Mutations in an antibody Fv designed against CutA

The target is the divalent-cation tolerance protein CutA from unclassified Candidatus Omnitrophota.

Target sequence: MRFVCVFTTAPQLTFARKLAGLLIEKKLAACVTLIPSVESHYFWKGKKEKSREVQLIIKTTQKQFKKIERFFKKNHPYEVPELIGLPVLSASKNYSSWILSVLSDD

Starting Fv, with heavy (HC) and light (LC) chains each numbered sequentially: VH: EVKLVESGGGLVQPGGSLRLSCATSGFSIKKYGFAWVRQPPGKALEWLAFIMGALDIITTDYSASVKGRFTISRDNSQSILYLQMNTLRAEDSATYYCARQPVRQRYLDYWGQGTLVTVSA VL: QVLMTQTPLSLPVSLGDQASISCRSSQSLLQSYGYSEVEWYLQKPGQSPKLLIYKVSYRYSGVPDRFSGSGSGTDFTLKISRVEAEDLGVYYCFQNLEDFSTFGGGTKLEIK

The predicted pose of the binder on its target:
Amino acid sequence: MRFVCVFTTAPQLTFARKLAGLLIEKKLAACVTLIPSVESHYFWKGKKEKSREVQLIIKTTQKQFKKIERFFKKNHPYEVPELIGLPVLSASKNYSSWILSVLSDD
Amino acid sequence: EVKLVESGGGLVQPGGSLRLSCATSGFSIKKYGFAWVRQPPGKALEWLAFIMGALDIITTDYSASVKGRFTISRDNSQSILYLQMNTLRAEDSATYYCARQPVRQRYLDYWGQGTLVTVSA
Amino acid sequence: QVLMTQTPLSLPVSLGDQASISCRSSQSLLQSYGYSEVEWYLQKPGQSPKLLIYKVSYRYSGVPDRFSGSGSGTDFTLKISRVEAEDLGVYYCFQNLEDFSTFGGGTKLEIK
């Protein structure tokens, strides 16, 4: 079983809370952690930009990544949203069992 | 060409209701936020409401002056924004603008020409 | 919640003068990461407002470099290095916090 942390950002905390709630309700994630105030620096359409954002860290399985990608095509407000999956090298036994239990269809 | 056109203004009695529309074209409405801003004749701009979101997730915010009386909404299929105004008062008389807001950069980059609302007995 | 107070209310100038418009917030707008969501808009007579400056000092696309913004915390300034006839109108500062926004009262830039 392969676990992943999926990273994305949102423009405001109220949106991020709703996005996190739906990811949990649809069993696309076991846990979503919000970091409410981060600063992103980037180029956009030829211009250097910076933005205050909310960072979402989505704890899930590799199986769910493509489902999250499809969900974000409909529900993420950015033209090109961050969507990066980092493989989890290690997770504690109890945490791994918990992730699997909350994402399984019984 | 990005374009916003407000309509639906007019004369209305105190306590009445009115729905303003903002027709949009030249961009994908789903990838932007929007604000309604009003300006009484000869007075300053006043921010009223904001909406953003996509298919299943919508967020809205309101100024204290209109919260509970005004409702911002949108119809993605028609590319139209609305402002439903209930319990209108004389102080709501103003030109009403809709403005586009890129959700990441948050500024108001394109504005419509405005529609006039007059509330009088 | 946040009041934005602009001074002066009216600023008469001659063409070619430097102009300076002040905006003060009722509370600090400095974010924990060292920037503020403060914008400046120009409304020319009979027209809708147009964006000039965002995030205190960033010029919007197509805005001449004679416009500059500065400030931090509670005090923000828009400067026009050499006023041209097309710069006349009413200038508004604007704060854009996460869940609400506020315009200043406006400053009319006009010819003496």
């Amino acid at each position: 079983m392969r676990f992943v942390c999926v990273f994305t950002t949102a423009p405001q905390l109220t949106f991020a809370r709703k996005l996190a709630g739906l990811l949990i309700e649809k069993k696309l994630a076991a846990c979503v952690t919000l970091i409410p105030s981060v600063e992103s620096h980037y180029f956009w359409k030829g211009k250097k930009e910076k933005s205050r954002e909310v960072q979402l860290i989505i704890k899930t399985t590799q199986k769910q990544f493509k489902k999250i990608e499809r969900f974000f095509k409909k529900n993420h407000p950015y033209e090109v949203p961050e969507l990066i999956g980092l493989p989890v090298l290690s997770a504690s036994k109890n945490y791994s069992s918990w992730i699997l239990s909350v994402l399984s269809d019984d | 060409e990005v374009k916003l056109v407000e309509s639906g203004g007019g004369l209305v009695q105190p306590g009445g209701s009115l729905r303003l529309s903002c027709a949009t074209s030249g961009f994908s409405i789903k990838k932007y936020g929007f604000a309604w801003v009003r300006q009484p004749p000869g007075k300053a701009l006043e921010w009223l409401a904001f909406i953003m979101g996509a298919l299943d997730i919508i967020t809205t915010d309101y100024s204290a002056s209109v919260k509970g009386r005004f409702t911002i909404s949108r119809d993605n299929s028609q590319s139209i924004l609305y402002l439903q105004m209930n319990t209108l008062r004389a102080e709501d008389s103003a030109t009403y603008y809709c403005a586009r807001q890129p959700v990441r950069q948050r500024y108001l980059d394109y504005w419509g020409q405005g529609t006039l609302v007059t509330v009088s007995a | 919640q946040v009041l934005m107070t602009q001074t002066p209310l009216s600023l008469p100038v001659s063409l070619g003068d430097q102009a300076s418009i002040s905006c003060r917030s009722s509370q600090s707008l400095l974010q924990s990461y060292g920037y503020s969501e403060v914008e400046w808009y120009l409304q020319k007579p009979g027209q809708s407002p147009k964006l000039l400056i965002y995030k205190v000092s960033y010029r919007y696309s197509g805005v001449p470099d004679r416009f500059s913004g500065s400030g931090s915390g509670t005090d923000f300034t828009l400067k026009i290095s050499r006023v041209e006839a097309e710069d006349l109108g009413v200038y508004y500062c604007f704060q854009n916090l996460e869940d609400f926004s506020t315009f200043g009262g406006g400053t009319k830039l006009e010819i003496k």

All structures and outcomes are computed predictions, not experimental measurements.

The first candidate, HC A54N/I57P/I58V, is predicted to underperform the starting sequence by a wide margin. In CDR-H2, A54 originally rests against target N75, I57 meets the helical target residues F15, K18, L19 and L22, and the I58 backbone hydrogen-bonds to target K18. The candidate yields no reliable pose, so its contacts are unknown. Proline may distort the loop while removing a hydrophobic anchor.

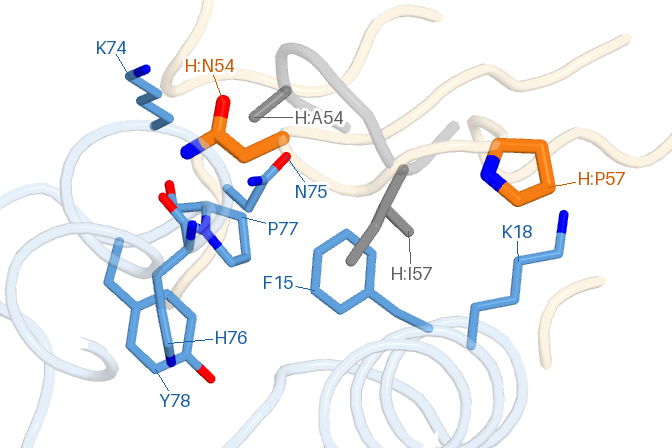
HC I57P and A54N overlaid on the earlier pose near target F15, K18 and N75, with old side chains gray, new ones orange and target residues blue. In every panel, a dashed line is a polar contact in that particular model; the text goes by what most predictions agree on, which may be fewer bonds.

HC Q105V with LC Y35F improves predicted binding. In CDR-H3, V105 gives up the glutamine's hydrogen bond to target Y42 and lies against target E49. In CDR-L1, F35 keeps the tyrosine's contacts with target E39, K50, S51 and R52, and its backbone bonds to R52, so the hydroxyl appears dispensable. Both mutations are carried into the parent sequence, the best design so far.

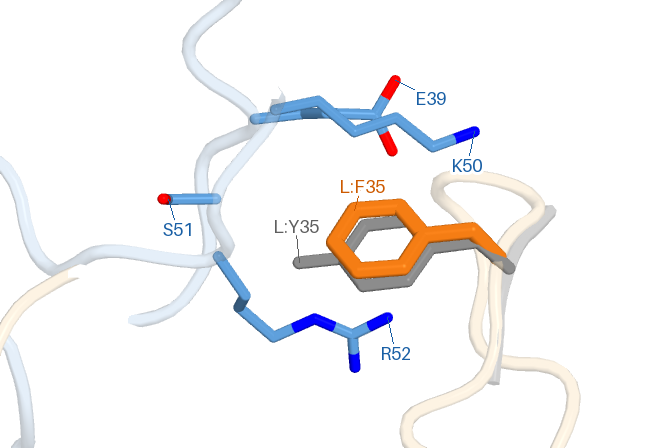
LC Y35F beside target E39, K50, S51 and R52.

When HC D56E with LC Y33G is modeled, the complex is about as stable as before. The longer acid at HC 56 retains the hydrogen bonds to target N75 and reaches target K26 to form a salt bridge. Glycine at LC 33 gives up the ring's contact with target E39. These changes may offset each other or may both be minor, and neither is kept.

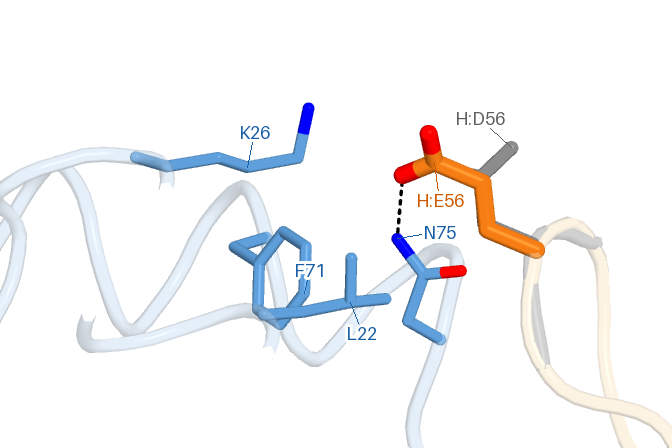
HC D56E among target L22, K26, F71 and N75.

HC G53D with LC F35S is expected to make the binder stick far less tightly. Serine removes the ring that covers target E39 and K50 to R52, while aspartate introduces bulk and charge where HC G53 grazes the hydrophobic target F15. Either could be responsible, and no dependable pose is available to distinguish them.

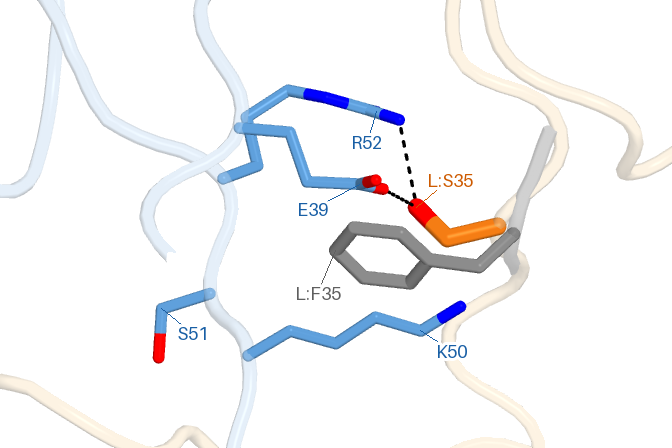
LC F35S with target E39, K50, S51 and R52.

According to the prediction, HC A54G with LC Y33D/L97V makes the binder worse at holding the target. LC D33 exchanges contact with target E39 for a hydrogen bond to target S37, and LC 97 has no lasting contact with either side chain. HC G54 leaves target N75, and neighboring HC L55 loses its backbone bond to target K74. A looser CDR-H2, or an acid placed near E39, may outweigh the new bonds.

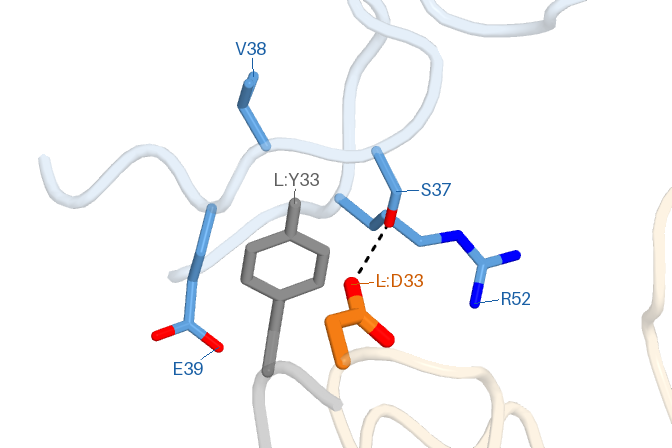
LC Y33D near target S37, E39 and R52.

The candidate HC V103T/R106K with LC L97I is predicted to perform like the parent sequence. Threonine, similar in shape to valine, keeps HC 103 against target P77 and Y78 and adds a hydrogen bond to the P77 backbone, although the bond between HC L55 and target K74 disappears. HC 106 only skims target P11 before and after, and LC 97 stays clear of the target.

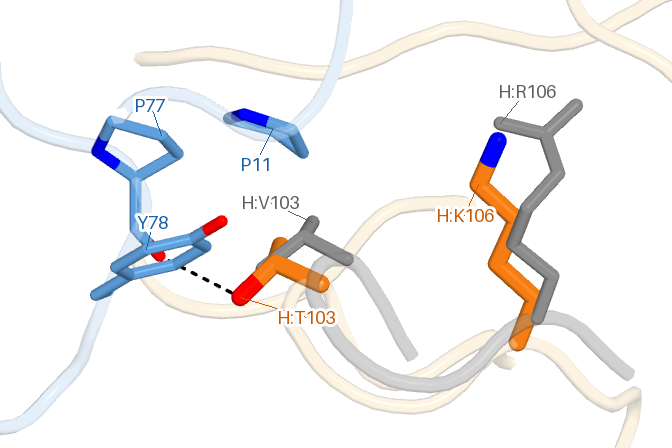
HC V103T and R106K near target P11, P77 and Y78.

HC R104K with LC Y33G/L97T has essentially no effect on predicted binding. Lysine preserves the arginine's contacts with target Y42 and Y78 and its backbone bond to target S51, but drops the salt bridge to target E53. That bridge may matter less than a long side chain lying against the tyrosines. LC G33 again withdraws from target E39, and LC T97 makes no stable contact.

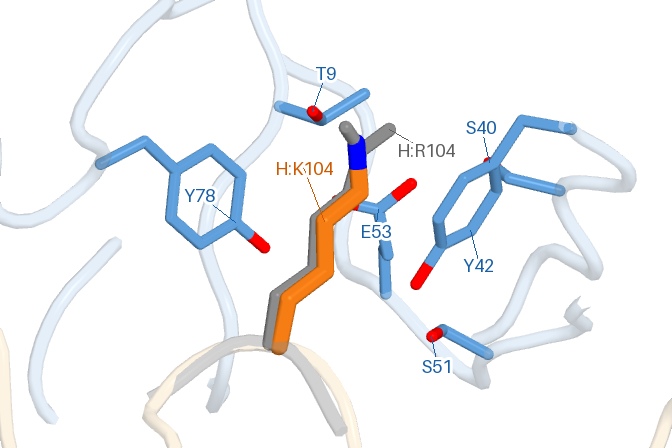
HC R104K among target Y42, S51, E53 and Y78.

When HC K30L/L55V/D56E is modeled, the complex is stabilized. L30 comes lightly against target P77, V55 keeps the leucine's packing and backbone bond with target K74, and E56 again adds the salt bridge to target K26. Because D56E gave no net gain in its earlier pairing, the bridge cannot be assumed to explain the improvement. All three mutations enter the parent sequence.

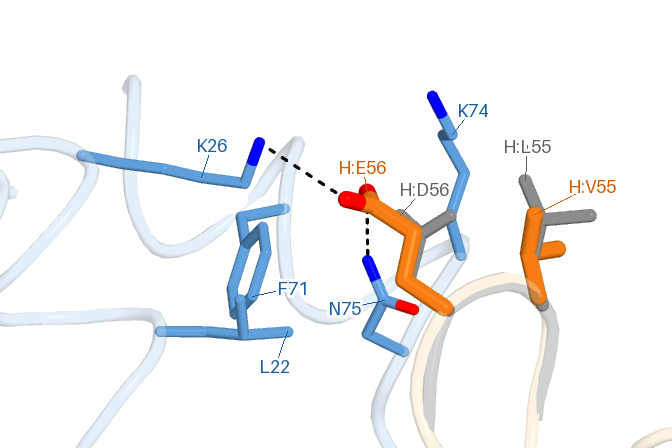
HC D56E and L55V near target K26, K74 and N75.

Put simply, HC V55I/R104Y with LC E37D loosens the binder's predicted grip. HC I55 still touches target K74 but loses the backbone bond. HC Y104 retains target S51 and Y78 while losing Y42 and E53, and LC D37 falls short of target R52, which the glutamate brushed. Since lysine at HC 104 was tolerated without the salt bridge, a rigid ring's poorer fit against Y42 is a more plausible contributor than the lost bridge.

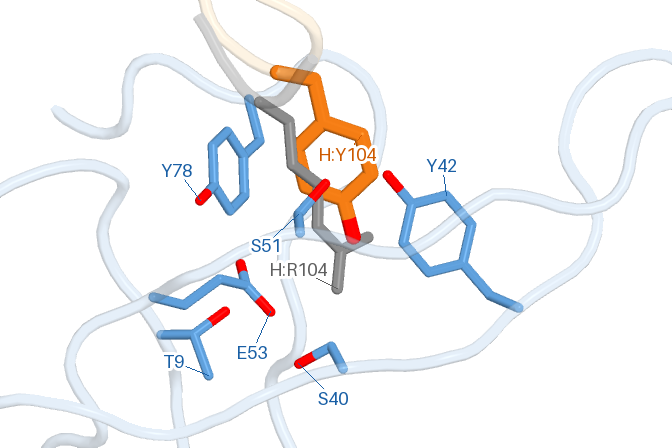
HC R104Y among target Y42, S51, E53 and Y78.

The prediction for HC I57V with LC Y33G is a poorer hold on the target. Valine, shorter by one carbon, keeps target F15 and K18 and touches N75, but no longer reaches L19 or L22. LC 33 is marginal with either residue, and glycine there has appeared in neutral candidates, so suspicion falls on the underfilled hydrophobic patch.

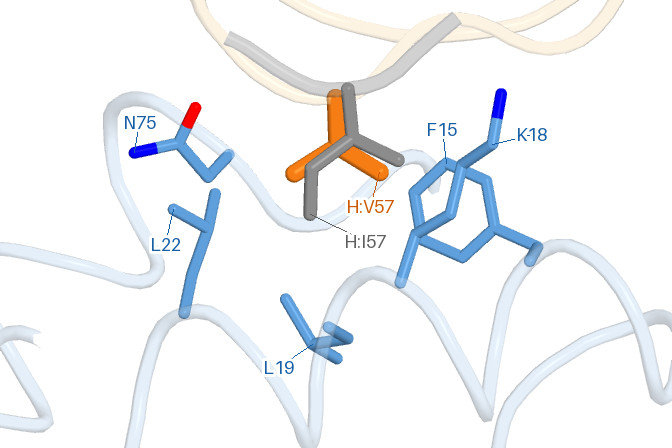
HC I57V against target F15, K18, L19 and L22.

In the model, LC S32A/Y33Q performs on a par with the parent sequence. Alanine loses the serine's faint contact with target S37, and glutamine, like the tyrosine, merely skirts the surface around target E39. This stretch of CDR-L1 seems to contribute little.

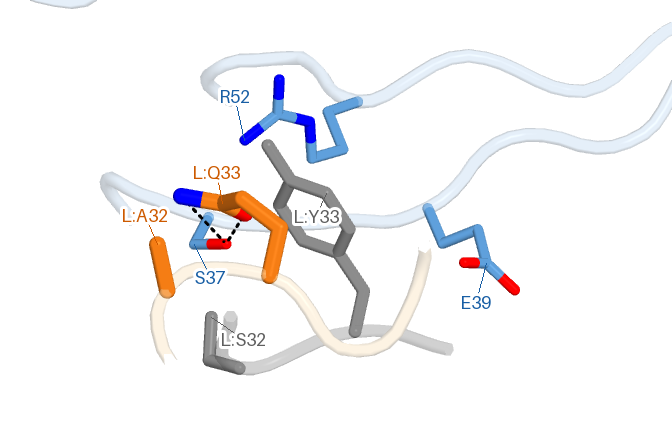
LC Y33Q and S32A near target S37, E39 and R52.

HC I57V/I58L weakens predicted binding. L58 preserves the bond to target K18, as might be expected for one made through the backbone. V57 once more loses target L19 and L22, and, as in the previous valine candidate, HC M52 parts from target P77. The same losses with a different accompanying mutation strengthen the inference that HC 57 needs the reach of isoleucine.

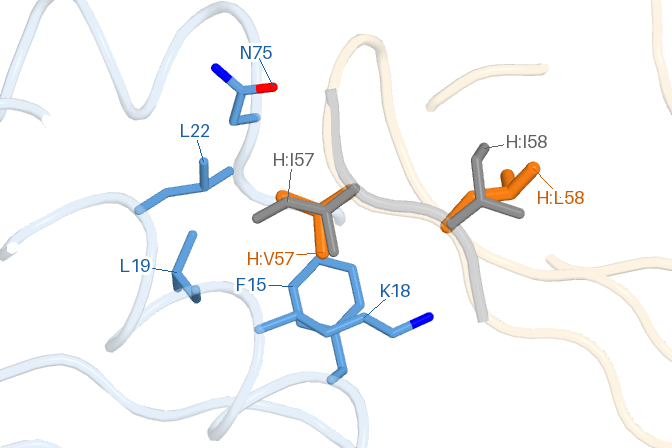
HC I57V and I58L beside target F15, K18, L19 and L22.

Modeling HC A54G/R106N with LC Y33G gives a more stable complex. The mutated residues themselves touch little: HC G54 only grazes target K74 and N75, HC N106 has no persistent contact, and LC G33 remains marginal. Elsewhere, HC K31 gains hydrogen bonds to the target F72 and K73 backbones and contact with Y78, while HC E56 and T59 lose side-chain bonds to target N75 and Q12, respectively. The loops may settle differently, but A54G also appeared in a weaker candidate, so no single mutation can be credited. All three are carried forward.

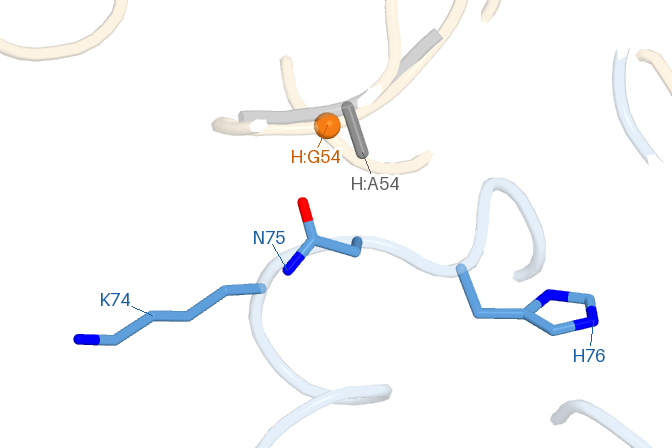
HC A54G beside target K74, N75 and H76.

HC K31R/V105M with LC F35H should, by prediction, make the binder stick much less tightly. HC R31 keeps backbone partners at target K73 and H76 but loses F72, Y78 and E79, and adjacent HC Y32 also releases E79. LC H35 hydrogen-bonds to target E39 but otherwise covers only K50. HC M105 adds contact with target W44, which evidently does not compensate for what seem to be disruptions on both chains.

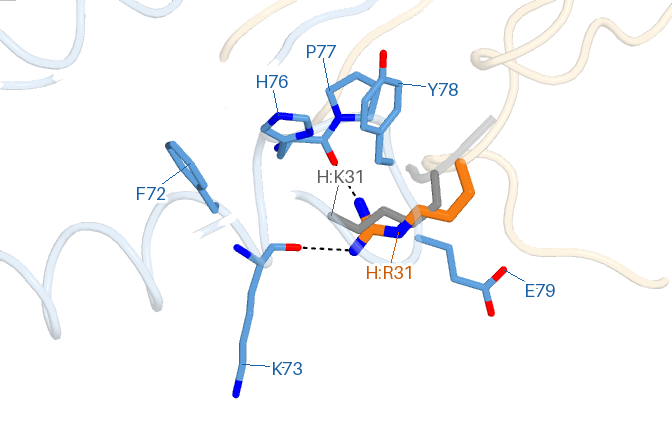
HC K31R near target F72, K73, H76, Y78 and E79.

According to the prediction, HC K31L/T59Y leaves the binder less able to hold the target. Leucine still lies against target Y78 and E79 but has no amine to bond with the backbone of F72, K73 and H76. Y59 shifts from target F15 and K18 to Q12 and T14, and HC I58 loses its bond to K18. Both changes plausibly contribute.

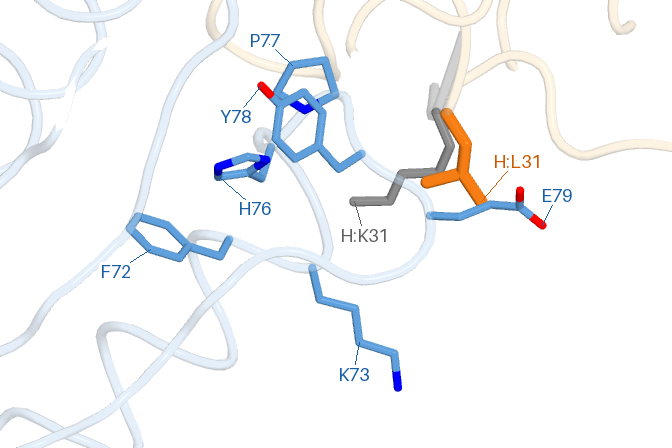
HC K31L near target F72, K73, H76, Y78 and E79.

The candidate HC Y32I with LC F35L is predicted to underperform the parent sequence. Isoleucine abandons the tyrosine's hydrogen bond and packing with target E79 and only brushes P77. Leucine retains target K50 to R52 but misses E39, and HC R104 shifts away from target E53. Aliphatic side chains seem unable to stand in for one or both of these rings.

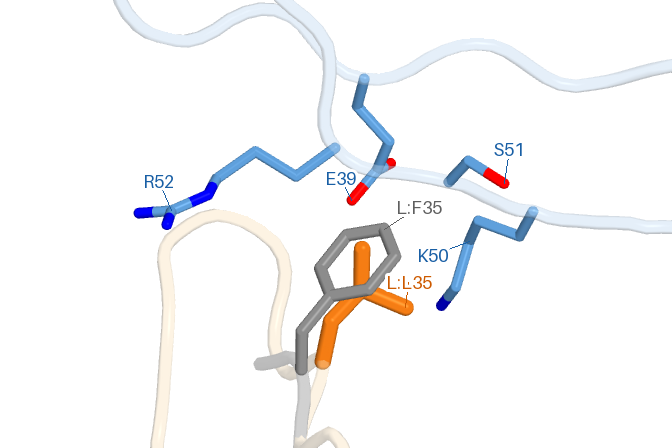
LC F35L beside target E39, K50, S51 and R52.

HC T59G with LC Y54R/E98V reduces predicted binding. Glycine largely gives up the threonine's contact with target F15 and K18. In the LC framework, R54 forms a salt bridge with target E49 but sacrifices the tyrosine's packing there and its hydrogen bond to target K47. LC V98 touches target Q12 as the glutamate did, which points toward the other two mutations.

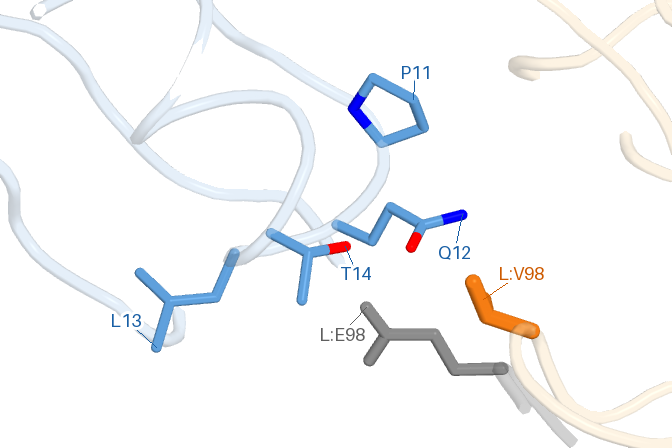
LC E98V near target P11, Q12, L13 and T14.

When HC V55F/E56D/T59I is modeled, the stability of the complex is little changed. F55 keeps the backbone bonds to target K74 and N75 and adds packing against K74. D56 trades the K26 salt bridge for closer contact with target F71 and N75, and I59 adds target T14 to F15 and K18. The exchanges appear to balance, and the parent sequence stands.

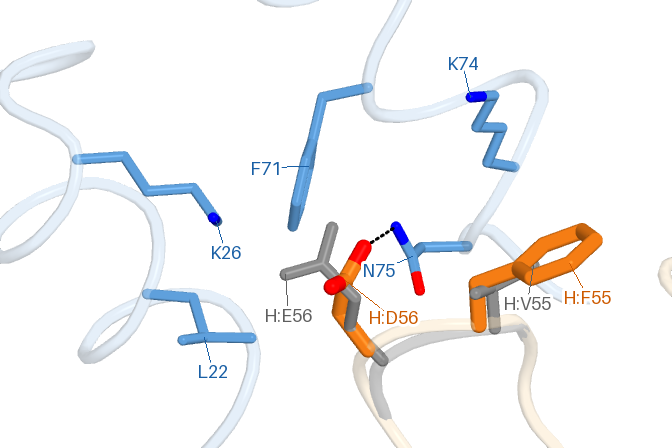
HC E56D and V55F near target K26, F71, K74 and N75.

The best design combines HC K30L/A54G/L55V/D56E/Q105V/R106N with LC Y33G/Y35F. It has a confidently modeled interface and is predicted to bind far better than the starting Fv.

Final sequence: VH: EVKLVESGGGLVQPGGSLRLSCATSGFSILKYGFAWVRQPPGKALEWLAFIMGGVEIITTDYSASVKGRFTISRDNSQSILYLQMNTLRAEDSATYYCARQPVRVNYLDYWGQGTLVTVSA VL: QVLMTQTPLSLPVSLGDQASISCRSSQSLLQSGGFSEVEWYLQKPGQSPKLLIYKVSYRYSGVPDRFSGSGSGTDFTLKISRVEAEDLGVYYCFQNLEDFSTFGGGTKLEIK

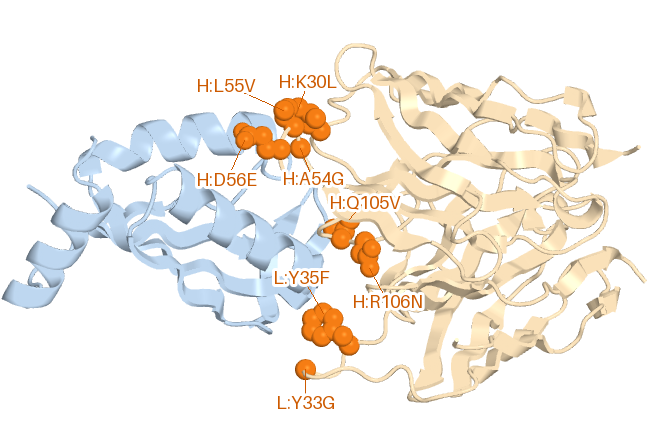
The final complex, with the target pale blue, the binder pale orange and side chains that differ from the start as orange spheres.

The predictions favor a binder that fills the target's F15, K18, L19 and L22 patch with isoleucine at HC 57, flanked by M52 and a threonine or isoleucine at HC 59. They favor lysine at HC 31 to meet the target backbone at F72, K73 and H76, tyrosine at HC 32 for target E79, and backbone bonds from CDR-H2 to target K74 and N75, with either acid at HC 56. In CDR-H3, valine or threonine at 103 suits target P77 and Y78, and a long basic side chain at 104 suits Y42 and Y78. On the light chain, the preferred residues are F35 across target E39 and K50 to R52, and Y54 against K47 and E49, whereas LC 32, 33 and 97 allow more variety.

Although these inferences rest on combined mutations, the predictions argue against shortening HC 57 or placing proline there, putting aspartate at HC 53, replacing HC K31, and exchanging the contacting aromatic rings for smaller or charged side chains. A new salt bridge or hydrogen bond does not reliably repay lost packing on this target.